# Mutating a minibinder against a head completion/stabilization protein

A cysteine near the C-terminus of the target, a head completion/stabilization protein, marks the binding site. It sits in a loop between an arginine-rich helix and the terminal strand. All structures here are modelled, and each effect on binding is predicted by evaluating those models rather than measured.

Target sequence: MFSGQDFNQSVIIINNDGFWPDLNLSEFQIDRAMSPNINDRLLRDAIVSAVVEINLTLEQYKNKQVANGITSAENCGVISVEGVSSTVIIYKKAVFARAKADLIGEFVSIASRDDKIGESQKEMRATLLAESTREIRKLLGLRRCGVALI

Starting binder, 94 residues: PKILGMKVDVKEEDGKKRLTHIIYVDSDVFSVSDILFILDLADDPLLRFQADSVNVIIRTESGKEFTFLYDGNLIVVDKDNPLAELIIEAAASR

Modelled complex:
């Protein structure tokens, strides 16, 4: 039997495209410590938006895997932890970080008129966007960059 | 330094999408980890807008400005840019 407060869980699954993992709203809420007061529809919509953007960015990567006979992100990773591929873990981190960053952007834009509160939230948003992009670059193998002095 | 804000402007000419990404910071003093963070921030609009390059402009509260061009693979920076040495070190450690 579930307690009402401790089990105010969302059983909302965001179905993906069959290659990338489906996403669980309650996993997002736990992993990113999302306030229980945020409307589930806002959370879901943020995840869907992040998935669409990230899947477009990863489209060429996915097509290469599929062409090589790999039909699921679960089968892409070299390392797995408790049966979960590192590719799936990295993808979920990127999606959840971007979804949270986008929600912070909406909150700052609509609600806050206090510059100091806005400054703290802008820094958090920047950190989450950087995290999402760093995780995506790991998947794409794009860690290094060169420098040209002019 | 702390990130105070960011702006992204998009310009498309001759089929090339070029961004200007302004990053506002509260200090003139940078570490290698600050440059790594700024590169991660610059990567975001490159991916989101599927852009060919981004002109990264770091603006400090004291009014200083530091600029480099970045396309996700190569950073182009003036040798006289005060951050050039840090940028070289950050790129090597990435």

Initially, the binder's first helix lies against target Ala126 and Ala130, while its fifth strand pairs with the strand following target Cys145. Every mutation is made in the binder, and each mutant is built from and compared with the template, the best design so far.

## Mutant 1

Ile3→Val, in a loop, and Gln50→Lys, in helix 2, have a positive predicted effect. Valine rests on target Ala126 as isoleucine does, and lysine, like glutamine, only grazes target Leu56, so the contacts leave the gain unexplained. Both mutations enter the template.

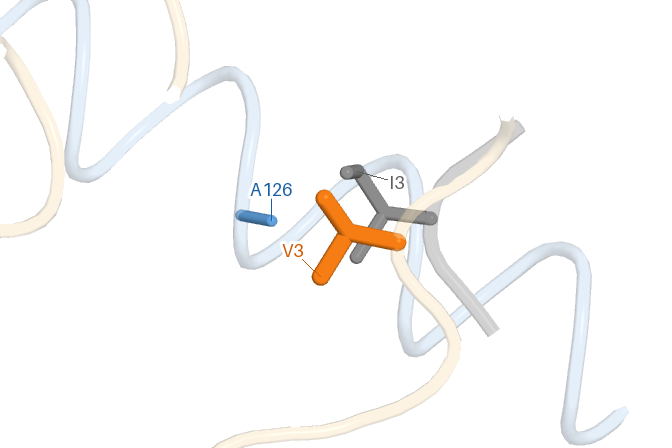
Ile3→Val beside target Ala126, with the old side chain gray, the new one orange and the target blue. Only one of the repeated predictions is pictured each time, with dashes for its possible hydrogen bonds; only those that persist from model to model count as bonds in the text.

## Mutant 2

With Arg48→Asp and Lys50→Leu in helix 2, the binder is predicted to bind far more weakly. Replacing Arg48 might be expected to ease repulsion from nearby target Arg98, and Lys50 hardly reaches target Leu56. Yet no reliable complex emerges, and the old contacts do not say why. The template stays.

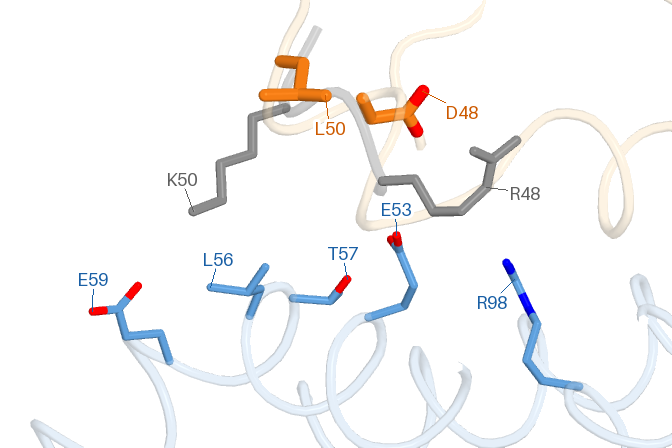
Arg48→Asp and Lys50→Leu overlaid on the template's pose, near target Leu56 and Arg98.

## Mutant 3

For Asp40→Ala and Leu41→Phe in helix 1, the predicted effect is strongly negative. In the template, Asp40 forms a salt bridge with target Arg134, and Leu41 covers target Ala126 and Ala130. The mutant cannot be placed with confidence; lost charge, added bulk or both may be responsible. Neither mutation is kept.

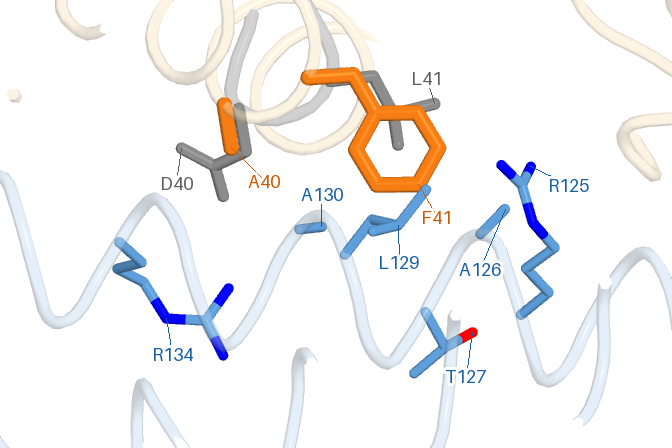
Asp40→Ala and Leu41→Phe overlaid on the template's pose, near target Ala126, Ala130 and Arg134.

## Mutant 4

Asp78→Val in strand 5 and Arg94→Tyr at the C-terminus give much weaker predicted binding. Asp78 only brushes target Ile150, and Arg94 lies near the like-charged target Arg137. Neither contact accounts for the loss of a dependable pose, and the template is retained.

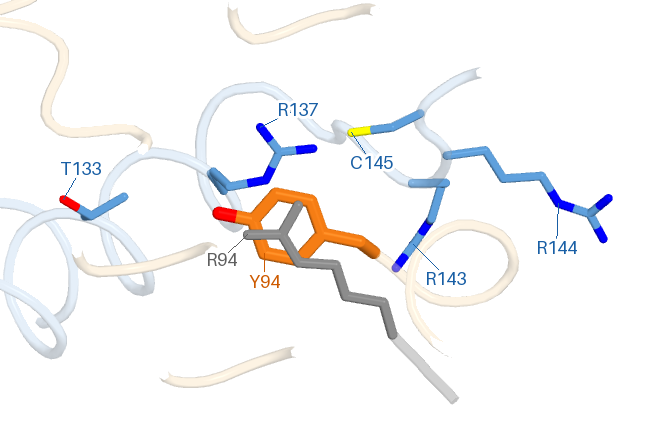
Arg94→Tyr near target Arg137, Arg144 and Cys145.

## Mutant 5

Carrying Leu39→Glu in helix 1 and Arg94→Asn, this mutant is predicted to bind more tightly and becomes the template. Leu39 has no consistent partner, whereas glutamate forms a salt bridge with target Arg144. Asn94 settles against that same arginine and removes a positive charge near target Arg137. Binder Leu36 also gains contact with target Arg144, although Asp43 and Asp44 lose some packing. Better charge matching is a plausible cause, with either mutation possibly contributing.

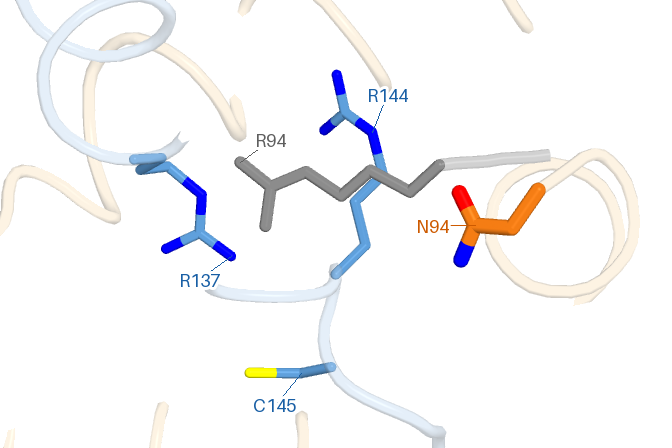
Arg94→Asn near target Arg137, Arg144 and Cys145.

## Mutant 6

The loop mutation Asp44→Ser, with Ile75→His in strand 5, has a large negative predicted effect and leaves the template unchanged. Asp44 pairs with target Arg98, and Ile75 lies against target Cys145. The mutant's placement is uncertain, but removing a salt bridge and making a hydrophobic contact polar could each be costly.

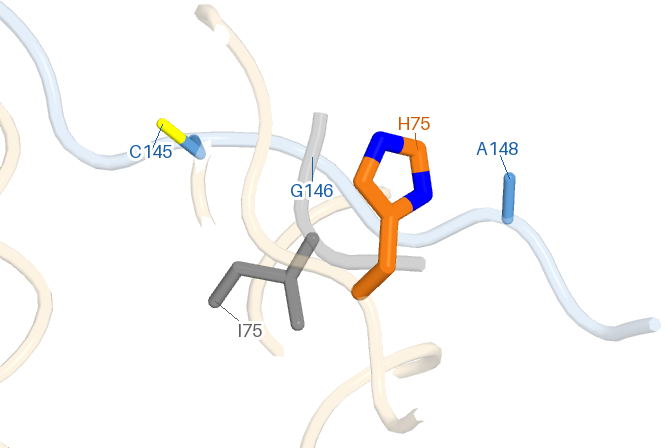
Ile75→His overlaid on the template's pose, beside target Cys145, Gly146 and Ala148.

## Mutant 7

Leu41→Trp alone is predicted to make binding far weaker and is dropped. Leucine fits against target Ala126, Leu129 and Ala130, while tryptophan yields no trustworthy pose. The space between the helices probably cannot take a large ring, which also fits the phenylalanine in mutant 3.

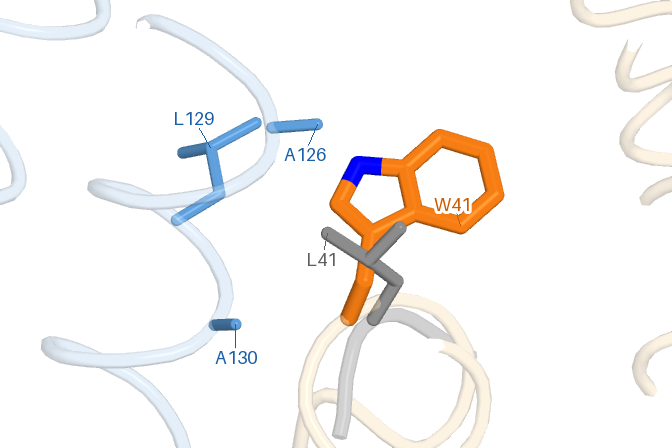
Leu41→Trp facing target Ala126, Leu129 and Ala130.

## Mutant 8

When Asp40→Ser accompanies Lys50→Arg, the predicted effect is sharply negative. In this template Asp40 bridges to target Arg134 and Arg144, while Lys50 just skims target Glu53. No convincing complex forms. Loss of the carboxylate seems the likelier cause, though it is not isolated, and neither mutation is retained.

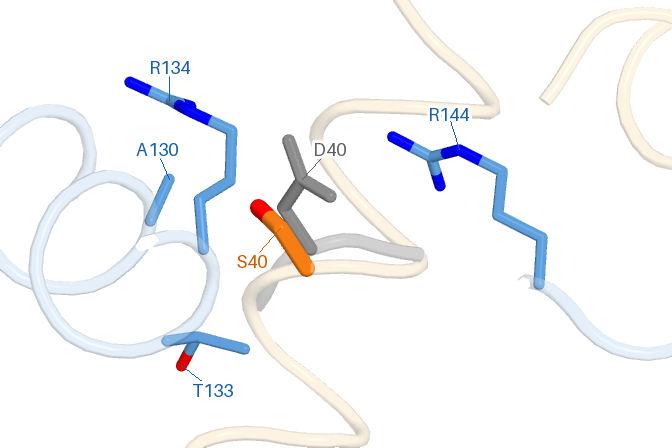
Asp40→Ser overlaid on the template's pose, near target Arg134 and Arg144.

## Mutant 9

Arg48→Ser in helix 2, Asn73→Glu in a loop and Ile88→Val in helix 3 produce a mutant predicted to bind much more weakly. Position 48 loses only a marginal contact with target Cys145, position 73 keeps its backbone hydrogen bond to target Gly146, and valine still meets target Val147 and Leu149. Such small differences do not explain the drop. The template stands.

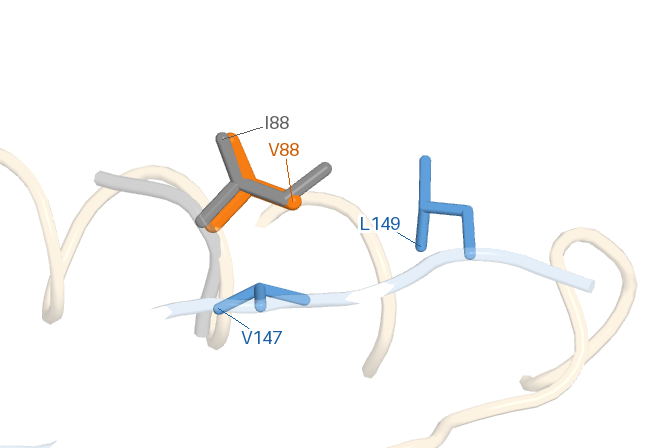
Ile88→Val against target Val147 and Leu149.

## Mutant 10

Together, Leu4→Lys in strand 1, Pro45→Ala in helix 2 and Asn94→Arg have a strongly negative predicted effect and are discarded. Leu4 is peripheral, but Pro45 nestles against target Ile136, Arg137 and Leu140, and Asn94 touches target Arg144. Without a reliable new pose, reduced packing and restored charge repulsion remain only possibilities.

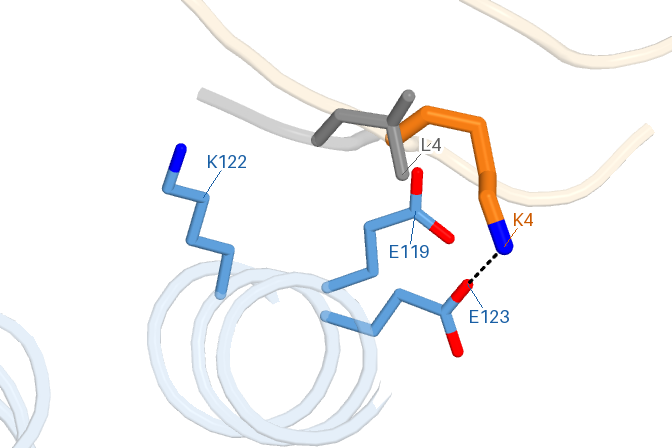
Leu4→Lys near target Glu119, Lys122 and Glu123.

## Mutant 11

With Phe37→His and Asp40→Gly in helix 1, predicted binding is far weaker, so the template holds. Phe37 spans target Ala126, Thr127 and Ala130, and Asp40 engages target Arg134 and Arg144. The mutant finds no well-defined position. Histidine's polarity could contribute, as could glycine's lack of charge and tendency to loosen helices.

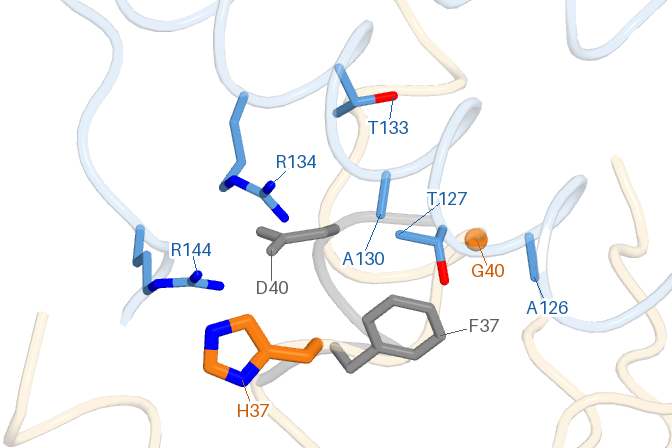
Phe37→His and Asp40→Gly overlaid on the template's pose, near target Ala126, Ala130, Arg134 and Arg144.

## Mutant 12

On its own, Phe37→Leu has a negative predicted effect and is not kept. Leucine still reaches target Ala130 but loses target Ala126 and Thr127. Other contacts shift too: binder Asp43 gains packing, while Asp40 loses a backbone hydrogen bond to target Thr133. The broad ring apparently covers this shallow surface better.

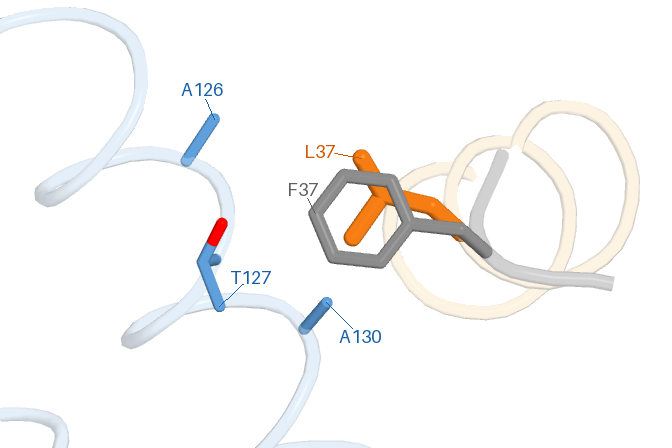
Phe37→Leu over target Ala126, Thr127 and Ala130.

## Mutant 13

The Phe49→Arg mutant, altered in helix 2, is predicted to bind more tightly. Phenylalanine makes no lasting contact, whereas arginine forms a salt bridge with target Glu53, lies along target Leu56 and hydrogen-bonds to target Thr57. Its long stem and charged tip seem well suited to this mixed surface. Arg49 joins the template.

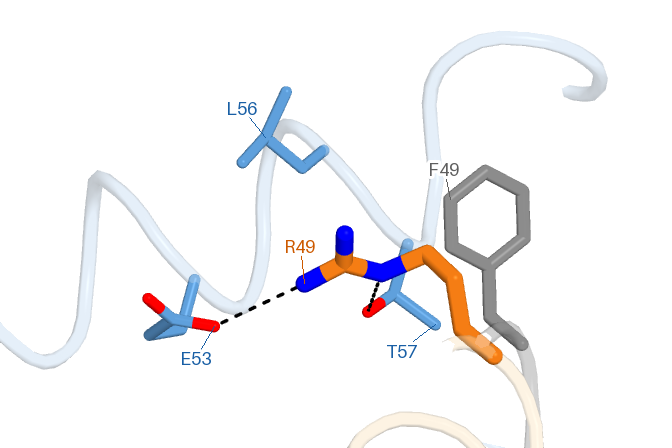
Phe49→Arg beside target Glu53, Leu56 and Thr57.

## Mutant 14

For Ile22→Thr in strand 2 and Ile88→Lys, the predicted effect is roughly neutral. Position 22 has no persistent target contact in either form. Lys88 preserves isoleucine's packing against target Val147 and Leu149, presumably through its hydrocarbon stem. The template is unchanged.

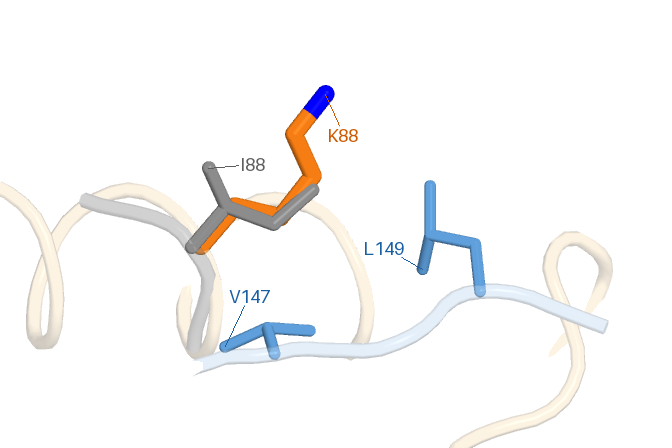
Ile88→Lys against target Val147 and Leu149.

## Mutant 15

Lys79→Glu in a loop and Ile87→Lys in helix 3 leave the binder predicted to bind much more weakly. Lys79 makes a backbone hydrogen bond with target Ile150, and Ile87 rests on target Val147. The new pose is unreliable. Placing charge against that valine, or an acid near the target chain's end, may be unfavorable. Neither mutation carries forward.

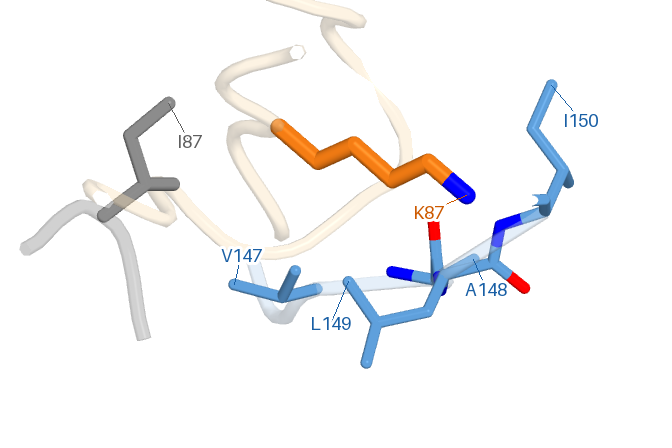
Ile87→Lys overlaid on the template's pose, near target Val147 and Leu149.

## Mutant 16

Val3→Ile, Met6→Ile in strand 1 and Leu46→Ile in helix 2 have a positive predicted effect, and all enter the template. Positions 3 and 6 stay on target Ala126, though position 6 loses target Leu129. Position 46 keeps target Glu53 and Arg98 while trading target Ile54 and Thr57 for Ile136. The hydrophobic fit may improve, but no single mutation can take the credit.

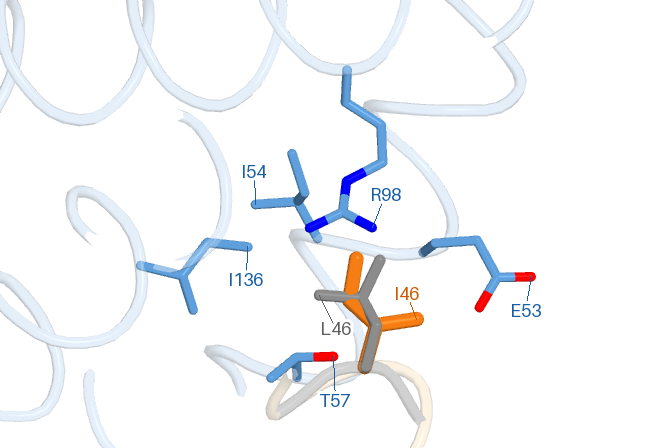
Leu46→Ile among target Glu53, Ile54, Thr57, Arg98 and Ile136.

## Mutant 17

The reversions Ile6→Met, Arg49→Phe and Lys50→Gln give weaker predicted binding and are set aside. Methionine regains target Leu129, but positions 49 and 50 both lose salt bridges to target Glu53, and Phe49 merely grazes target Thr57. The lost polar contacts are a likely cause, consistent with mutant 13.

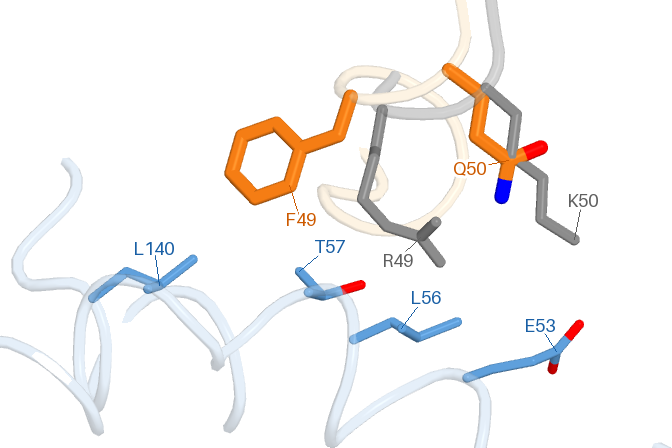
Arg49→Phe and Lys50→Gln near target Glu53, Leu56 and Thr57.

## Mutant 18

With Glu39→Asp, Ile46→Leu and, in strand 5, Val76→Ala, the predicted effect is negative. Asp39 bridges to target Arg137 as well as Arg144, and Leu46 adds target Ile54 and Thr57. However, Ala76 scarcely reaches target Ile150, which valine covers, and binder Ile87 loses target Val147. Poorer packing along the strand may outweigh the additions. The template stays.

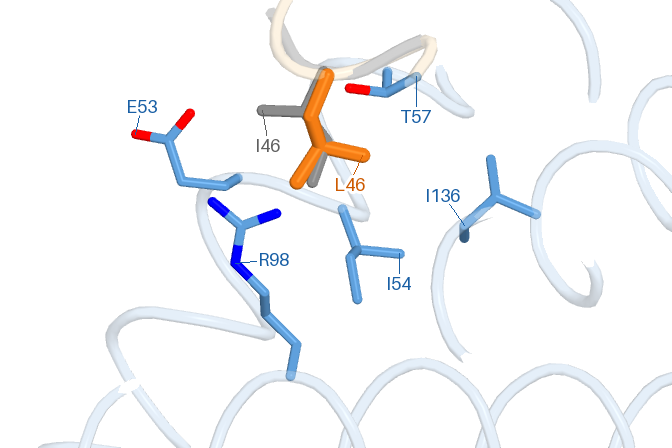
Ile46→Leu among target Glu53, Ile54, Thr57, Arg98 and Ile136.

## The resulting design

Mutant 16 is the best overall, with a confidently modelled interface, and is predicted to bind far more tightly than the start. It carries Met6→Ile, Leu39→Glu, Leu46→Ile, Phe49→Arg, Gln50→Lys and Arg94→Asn.

Final sequence: PKILGIKVDVKEEDGKKRLTHIIYVDSDVFSVSDILFIEDLADDPILRRKADSVNVIIRTESGKEFTFLYDGNLIVVDKDNPLAELIIEAAASN

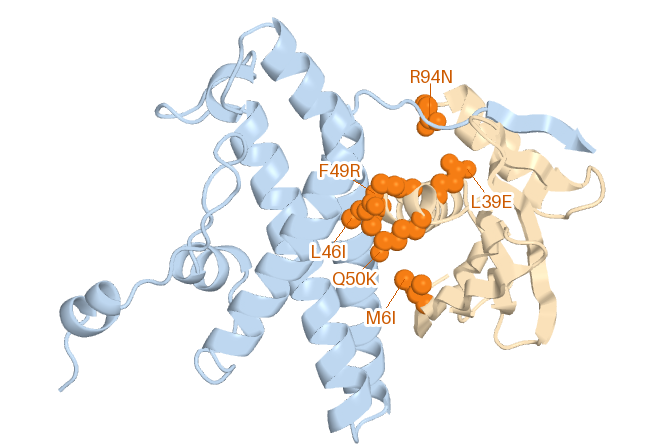
The final complex, with the target pale blue, the binder pale orange and side chains that differ from the start as orange spheres.

## What the target wants

On binder helix 1, the predictions favor closely fitted hydrophobic side chains, Phe37 and Leu41, over target Ala126 and Ala130, with acids at positions 39 and 40 facing target Arg144 and Arg134. Binder Asp43 and Asp44 extend this charge matching to target Arg137 and Arg98. On helix 2, they favor Pro45 and Ile46 against target Ile136, and positive charge, especially Arg49, near target Glu53. The target's terminal strand is held by backbone pairing, flanked by binder Ile75, Val76 and Ile87, while position 88 tolerates lysine.

Single mutations support the preferences at positions 37, 41 and 49; the rest are inferred from contacts and combined mutations. The predictions argue against large rings at 41, replacing the phenylalanine at 37, neutralizing 40 or 44, restoring positive charge at 94, and shrinking the side chain at 76 or making 75 or 87 polar.